# Mutations in a minibinder against a transketolase-like domain

The target was the transketolase-like pyrimidine-binding domain-containing protein from the Parcubacteria group.

Target sequence: MAEIIKQQDTRRVFVEALNELAEKDPKIIVIICDVGFNYLDDPKNKFKVINLGVTEMSSMIIAAALALAGFKPYIYSMINFVTFRPYEAVRNAVALHKANVKIIGVKGSEKYKFLGFSHNLLTEDEEIRILKDLPDFKTYIPENPEDVRRIVLESYKSENPAYIRL

Starting binder sequence: GDDDYVDVTFNDNDDDDGVGEVPIRAPKKMKKSWIRISQLAIALLFENVKGGDDDDPNVRQIRKLARQLQRILDALRRA

Here is the predicted structure of the unmutated complex.
Amino acid sequence: MAEIIKQQDTRRVFVEALNELAEKDPKIIVIICDVGFNYLDDPKNKFKVINLGVTEMSSMIIAAALALAGFKPYIYSMINFVTFRPYEAVRNAVALHKANVKIIGVKGSEKYKFLGFSHNLLTEDEEIRILKDLPDFKTYIPENPEDVRRIVLESYKSENPAYIRL
Amino acid sequence: GDDDYVDVTFNDNDDDDGVGEVPIRAPKKMKKSWIRISQLAIALLFENVKGGDDDDPNVRQIRKLARQLQRILDALRRA
């Protein structure tokens, strides 16, 4: 119960904070891969959303190119799908080009634990361990939903690639 | 720094989201790997919506981004 409520709150706070930024910054673009429809498809959102389907490797490459061209891409998916699946692109296209991509990983709920290791982490910090070796790559793990707003605003000010767990 | 960038402006009157009228800051010196990644990204965006209907807002936005990225790349290669 508490874990499910916490996850819903972090996603909602993320969208609210990103809307605040997008009100003044039309360069913000959200990229999704057939996920996030409960929060990101609201027509009241001030940011553009493009859905590239289940194509996380190519979506990460696209995000890197958009960032290098001056856009502010946020790529949003489940943790495993946005960190492990496209890791070569995270490493080569984003981190080693210092592309200002914000990678948003949504933690699976207790409801989905039975879907196995493709949807769940083996250990609590599994994706963090592969990301923290990347140069100039910031990782953010909010302790509570209130931290999400601070992290979104703080990471927005940086031109470094970053990962935010929700 | 700022000396490493150039502003590129778009005019796309069939687009009312305002992105086409906002200057995009693009690097003046673009590494060969950045050029390669940009060319690949443009191809990936167009392939993603190949055969898609322009009545679909998602298709329209993806095509617009692909065109904007292409124009930025072309401007940088001329500079």
């Amino acid at each position: 119960m508490a874990e499910i409520i916490k996850q819903q709150d972090t996603r909602r706070v993320f969208v609210e904070a990103l809307n605040e930024l997008a009100e003044k910054d039309p360069k913000i673009i959200v990229i999704i891969c057939d996920v996030g429809f409960n929060y990101l498809d609201d027509p009241k959102n001030k940011f553009k959303v493009i859905n590239l389907g289940v194509t996380e490797m190519s979506s990460m490459i696209i995000a890197a190119a958009l960032a290098l061209a001056g856009f502010k891409p946020y790529i949003y998916s489940m943790i495993n799908f946005v960190t492990f699946r496209p890791y070569e692109a995270v490493r080569n296209a984003v981190a080693l080009h210092k592309a200002n991509v914000k990678i948003i990983g949504v933690k699976g709920s207790e409801k989905y634990k039975f879907l196995g290791f493709s949807h769940n982490l083996l250990t609590e910090d599994e994706e963090i361990r592969i990301l923290k070796d990347l140069p100039d790559f910031k990782t953010y793990i909010p302790e509570n939903p209130e931290d999400v707003r601070r992290i979104v605003l703080e990471s927005y000010k940086s031109e470094n690639p970053a990962y935010i767990r929700l | 720094g700022d000396d490493d960038y150039v502003d590129v402006t778009f005019n796309d009157n069939d687009d009312d989201d305002g992105v086409g009228e906002v200057p995009i800051r693009a690097p003046k010196k673009m590494k060969k790997s950045w050029i390669r990644i940009s060319q690949l990204a443009i191809a990936l965006l167009f392939e993603n919506v190949k055969g898609g209907d322009d009545d679909d807002p998602n298709v329209r936005q993806i095509r617009k981004l692909a065109r904007q990225l292409q124009r930025i790349l072309d401007a940088l290669r001329r500079a």

Every structure and binding change here was predicted by a model, not measured.

## 1. p.Gln68Lys

Predicted affinity for the p.Gln68Lys design stayed about the same. In the binder's second helix, Gln68 had rested against the target's Phe71. Lysine kept that contact, but put a positive charge near the target's own Lys48 and found no new favorable partner. The starting sequence remained the working design.

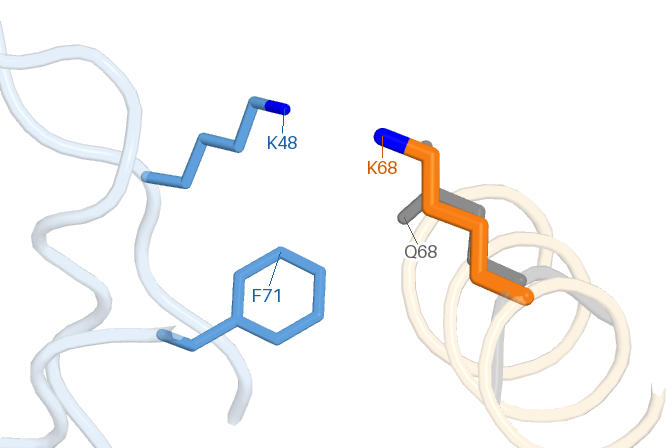
The p.Gln68Lys mutation, with the old side chain in gray, the new one in orange, and target Lys48 and Phe71 in blue. Only one of the repeated predictions is pictured each time, with dashes for its possible hydrogen bonds; the text counts only contacts that most of the models share.

## 2. p.Ser38Ile

The model suggested that p.Ser38Ile left affinity higher than before. Ser38, in the binder's first helix, had only grazed target Ala65, whereas isoleucine settled against it. Covering that methyl group with a larger, nonpolar side chain was the likely benefit. Elsewhere, binder Val19 met target Lys27, and binder Lys64 no longer sat near the like charge of target Lys48. This became the working design.

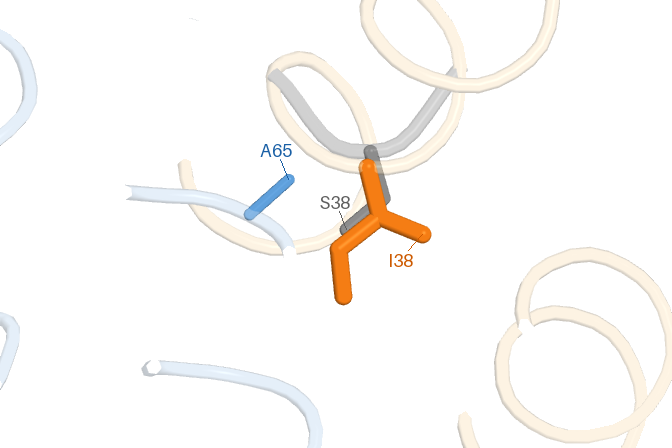
The p.Ser38Ile mutation beside target Ala65.

## 3. p.Asp17Glu

The thing to know about p.Asp17Glu was that it left predicted binding essentially alone. The binder's loop residue Asp17 had made a backbone hydrogen bond with target Lys48, which the longer glutamate scarcely reached. A new hydrogen bond from binder Gln61 to the backbone of target Val49 may have offset the loss. The working design kept Asp17.

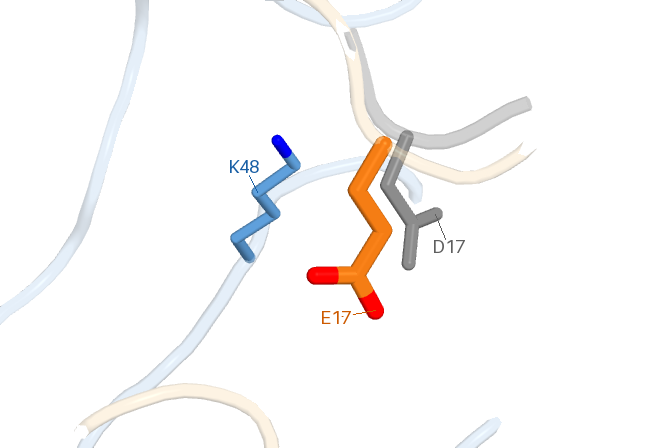
The p.Asp17Glu mutation beside target Lys48.

## 4. p.Leu40Lys/p.Leu69Phe

For p.Leu40Lys/p.Leu69Phe, the computed verdict was destabilizing for binding. In the first helix, Lys40 still lay against target Ile61, as leucine had. In the second, Phe69 spread beyond leucine's partner, target Leu66, onto Ala65 and Ala69. Among other shifts, binder Ile38 lost target Ala65, and binder Leu65 traded target Ile29 for Leu66.

Perhaps the ring crowded its neighbors, or perhaps a charge was unwelcome beside nonpolar Ile61. The two effects could not be separated, and neither mutation was kept.

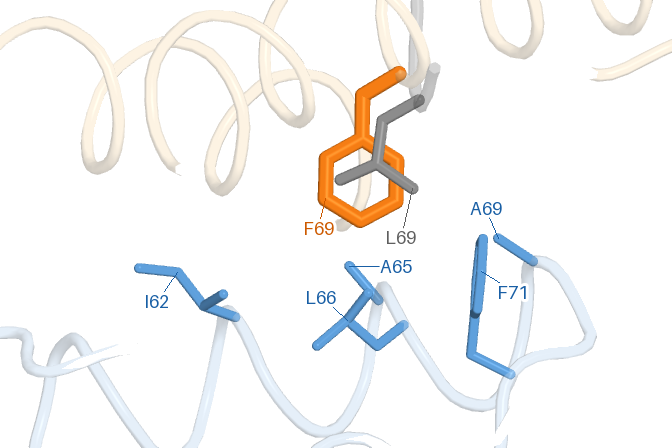
The p.Leu69Phe mutation among target Ile62, Ala65, Leu66, Ala69 and Phe71.

## 5. p.Ala41Met/p.Leu65Val

The predicted binding outlook for p.Ala41Met/p.Leu65Val was strongly negative. Ala41, in the first helix, had sat against target Ile62, while Leu65, in the second, had reached target Ile29, Ile50 and Phe71. The mutated binder could not be placed reliably, so there were no new contacts to read. Methionine might have overfilled a tight space, or valine might have left a gap. The working design stood.

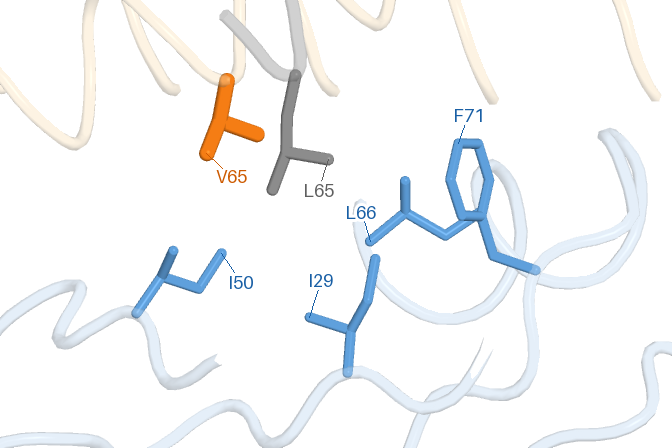
The p.Leu65Val mutation overlaid on the earlier design's pose, with target Ile29, Ile50, Leu66 and Phe71.

## 6. p.Gln61Gly

The short version for p.Gln61Gly was little change in expected binding. Gln61, in the second helix, had leaned on target Lys48 and Ile50, and glycine only brushed Ile50. Binder Ser33 also sat less snugly against target His97. That a whole side chain could go so cheaply suggested that its contacts contributed little. The working design retained Gln61.

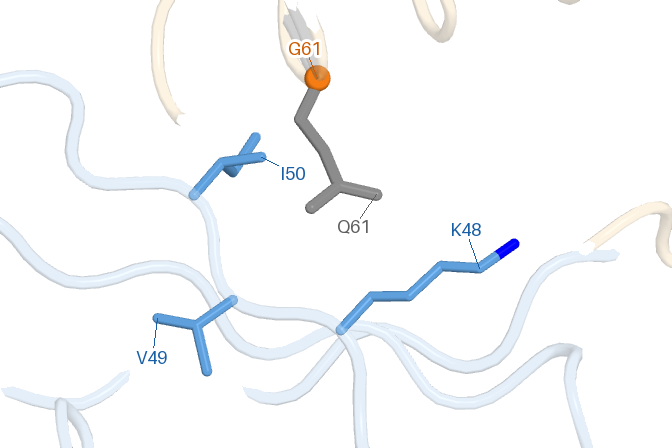
The p.Gln61Gly mutation with target Lys48, Val49 and Ile50.

## 7. p.Gln68Lys

When p.Gln68Lys was made again, now alongside Ile38, predicted affinity went up. Where glutamine had touched target Phe71, lysine left the ring and lay near the like charge of target Lys48. Binder Asp17 gained contact with that same Lys48, while binder Gln61 and Leu65 lost target Ile50 and Phe71, respectively.

Those contacts did not readily explain the gain, though the contrast with the first design suggested that the surrounding sequence mattered. The working design now carried Ile38 and Lys68.

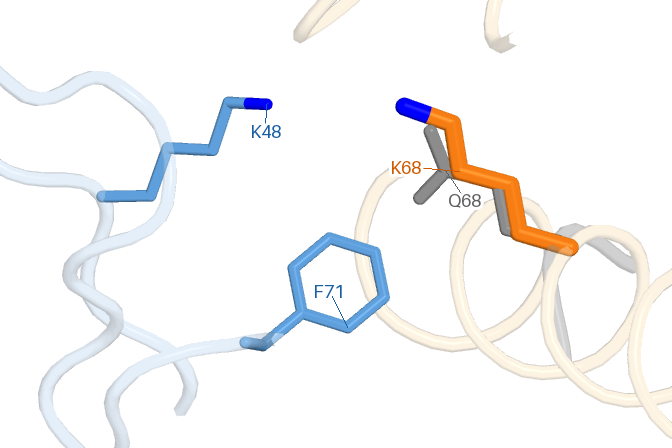
The p.Gln68Lys mutation with target Lys48 and Phe71.

## 8. p.Asp55Asn/p.Ile62Val

The model suggested that p.Asp55Asn/p.Ile62Val left affinity about where it was. Binder position 55, in a loop, had no lasting contact with the target, charged or neutral. In the second helix, Val62 reached target Ile50 and Leu52 just as isoleucine had, so the missing carbon seemed dispensable. Neither mutation was carried forward.

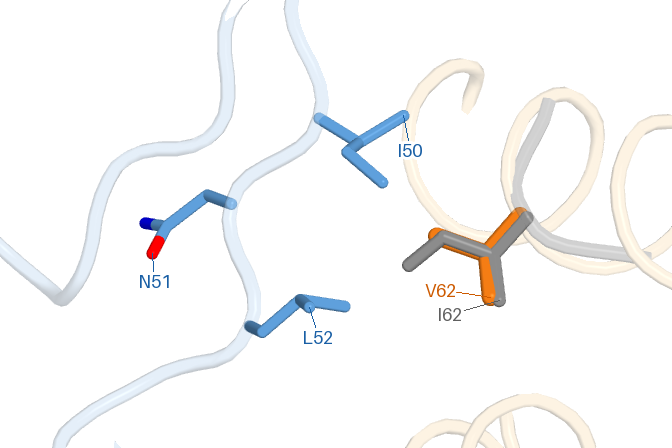
The p.Ile62Val mutation with target Ile50, Asn51 and Leu52.

## 9. p.Leu40Met

The point about p.Leu40Met was that it hardly altered the predicted strength of the interaction. Methionine took over leucine's contact from the first helix to target Ile61, and binder Val22 picked up target Lys27. One nonpolar side chain apparently stood in for another of similar size. Leu40 stayed in the working design.

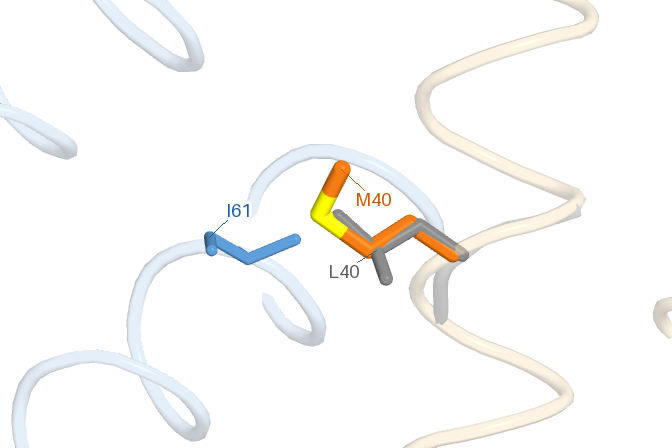
The p.Leu40Met mutation beside target Ile61.

## 10. p.Leu65Val

For p.Leu65Val alone, the computed verdict was neutral for binding. The shorter side chain gave up target Ile29 and Ile50 and only skimmed Leu66. Binder Asp17 lost its backbone hydrogen bond, but binder Gln61 gained target Lys48 and Ile50, and binder Ile72 gained target Phe71, perhaps in compensation.

This pointed to Met41 as the likelier problem in the fifth design, although that design had also lacked Lys68. The working design kept Leu65.

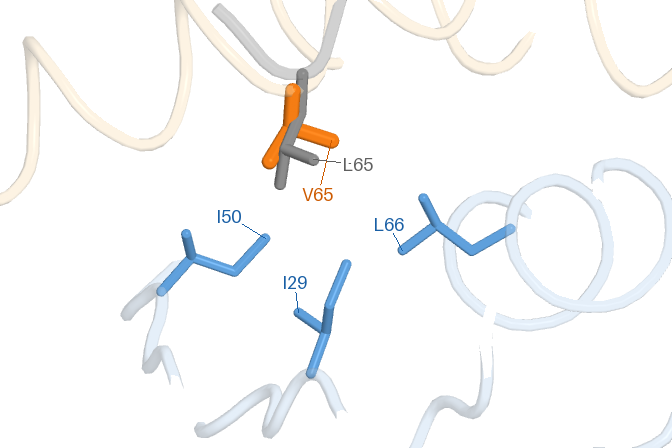
The p.Leu65Val mutation with target Ile29, Ile50 and Leu66.

## 11. p.Met30Ser/p.Trp34Met

The modelled binding outlook for p.Met30Ser/p.Trp34Met was negative. Both positions lay in the first helix. Met30 had rested on target His97, and serine found no steady partner. Met34 still touched target Leu68, but without tryptophan's broad ring. Several contacts shifted elsewhere, too. Burying less nonpolar surface was a plausible cause, though neither mutation could be blamed individually, and both were dropped.

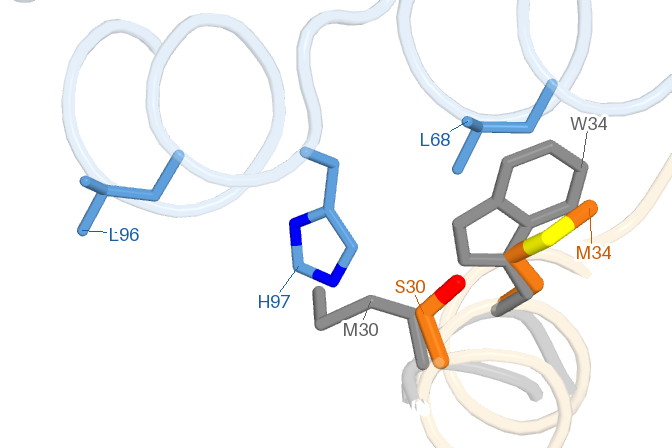
The p.Met30Ser/p.Trp34Met mutations with target Leu68, Leu96 and His97.

## 12. p.Asn48Tyr/p.Asn58Gln

In short, p.Asn48Tyr/p.Asn58Gln gave far worse predicted binding. Asn48, in the first helix, had hydrogen-bonded to the backbone of target Leu52, and Asn58, in the second, to that of target Asn51. The model found no trustworthy arrangement for the new complex. Such bonds demand the right reach and angle, which either bulky tyrosine or longer glutamine could have upset. Both asparagines stayed.

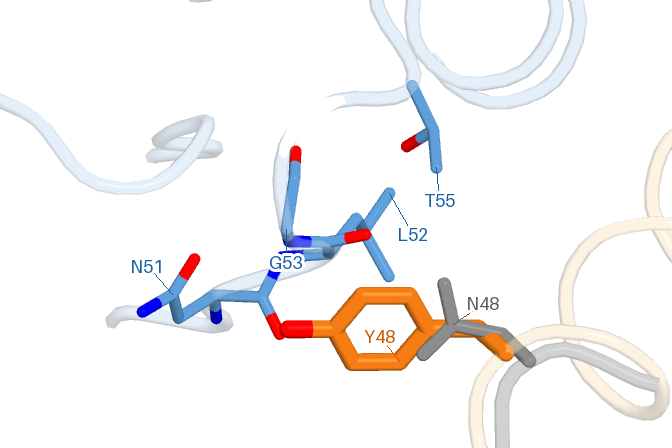
The p.Asn48Tyr mutation overlaid on the earlier design's pose, with target Asn51, Leu52, Gly53 and Thr55.

## 13. p.Glu21Gln

Predicted affinity for the p.Glu21Gln design held roughly steady. Glu21, in the binder's second strand, had made only glancing contact with target Lys27, and glutamine did the same. The negative charge seemed to matter little at this fringe of the interface. The working design was unchanged.

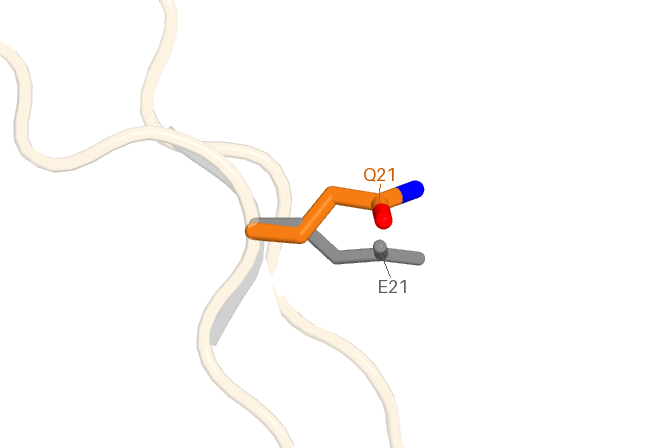
The p.Glu21Gln mutation, with no target residue near enough to draw.

## 14. p.Asn48Ile

The model suggested that p.Asn48Ile left affinity lower than before. Isoleucine still lay against target Leu52, but its hydrocarbon side chain could not reproduce asparagine's hydrogen bond to the backbone. Binder Leu65 gained target Leu66, and binder Val19 lost target Lys27. The missing hydrogen bond was the simplest explanation, and it also fit the design containing Tyr48. Asn48 was retained.

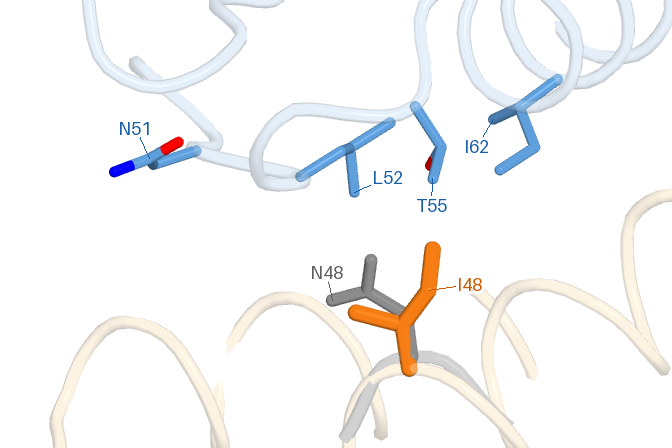
The p.Asn48Ile mutation with target Asn51, Leu52, Thr55 and Ile62.

## 15. p.Glu21Arg

The thing to know about p.Glu21Arg was that it left predicted binding much as it had been. Arginine made a backbone hydrogen bond with target Lys27, which glutamate had hardly touched. With negative, neutral and positive side chains all faring alike, this strand position appeared indifferent to charge. The working design kept Glu21.

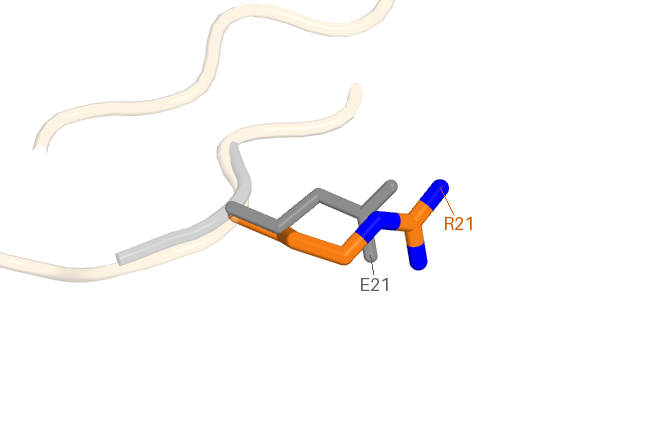
The p.Glu21Arg mutation, with no target residue close enough to show.

## 16. p.Phe46Arg/p.Ile72Ala

For p.Phe46Arg/p.Ile72Ala, the computed verdict was stabilizing for binding. Position 46, in the first helix, had no steady target contact before or after. In the second helix, Ala72 kept isoleucine's contact with target Ala69. Binder Phe10 and Asp12 replaced Val19 against target Phe71, and binder Gln61 regained target Ile50. Binder Asp17 lost its backbone hydrogen bond, and binder Asn48 sat less closely against target Leu52.

The smaller alanine may have let the first strand approach, or arginine may have acted indirectly; no design separated them. Both entered the working design.

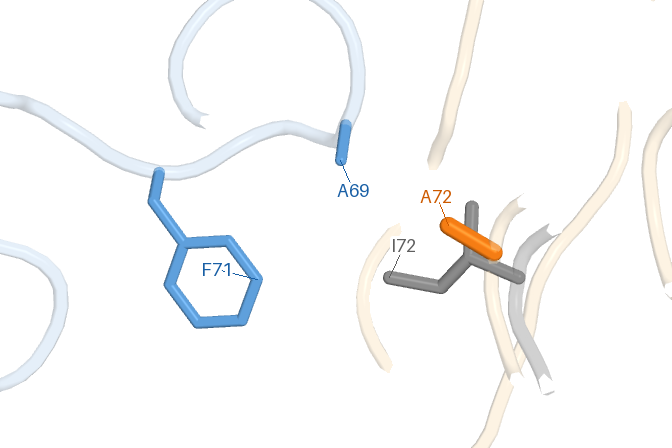
The p.Ile72Ala mutation with target Ala69 and Phe71.

## What the target wanted

The best design overall carried p.Ser38Ile/p.Phe46Arg/p.Gln68Lys/p.Ile72Ala. Its predicted binding was far better than that of the starting binder, and its interface was modelled with confidence.

Final binder sequence: GDDDYVDVTFNDNDDDDGVGEVPIRAPKKMKKSWIRIIQLAIALLRENVKGGDDDDPNVRQIRKLARKLQRALDALRRA

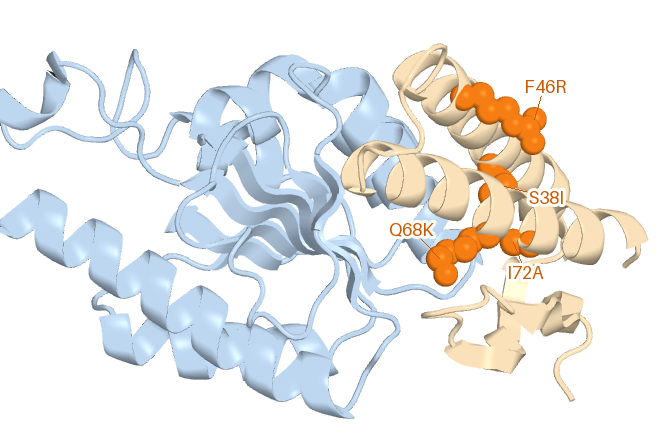
The whole final complex, with the target in pale blue, the binder in pale orange and side chains that differ from the start as orange spheres.

The predictions favored a largely nonpolar face built from two helices. On the first, binder Ile37 and Ile38 covered target Ala65, while binder Leu40, Ala41, Leu44 and Leu45 lay across the patch formed by target Ile61 and Ile62. The binder's large Met30 and Trp34 met target His97 and Leu68. On the second helix, binder Ile62, Leu65 and Leu69 together covered target Ile50, Leu52 and Leu66. Methionine was tolerated at binder position 40, and valine at 62 or 65.

Beside that face, the predictions favored keeping the short amides of binder Asn48 and Asn58, hydrogen-bonded to the target's backbone, with the clearer evidence for Asn48. They also favored Lys68 once Ile38 was present, and Arg46 paired with Ala72, for less certain reasons. Binder positions 17, 21 and 61 accepted the mutations tried.

What the predictions argued against was losing the hydrogen bond at binder position 48. More tentatively, because these mutations came in pairs, they disfavored extra bulk at 41, a charge at 40 together with a ring at 69, and shrinking 30 and 34 at once.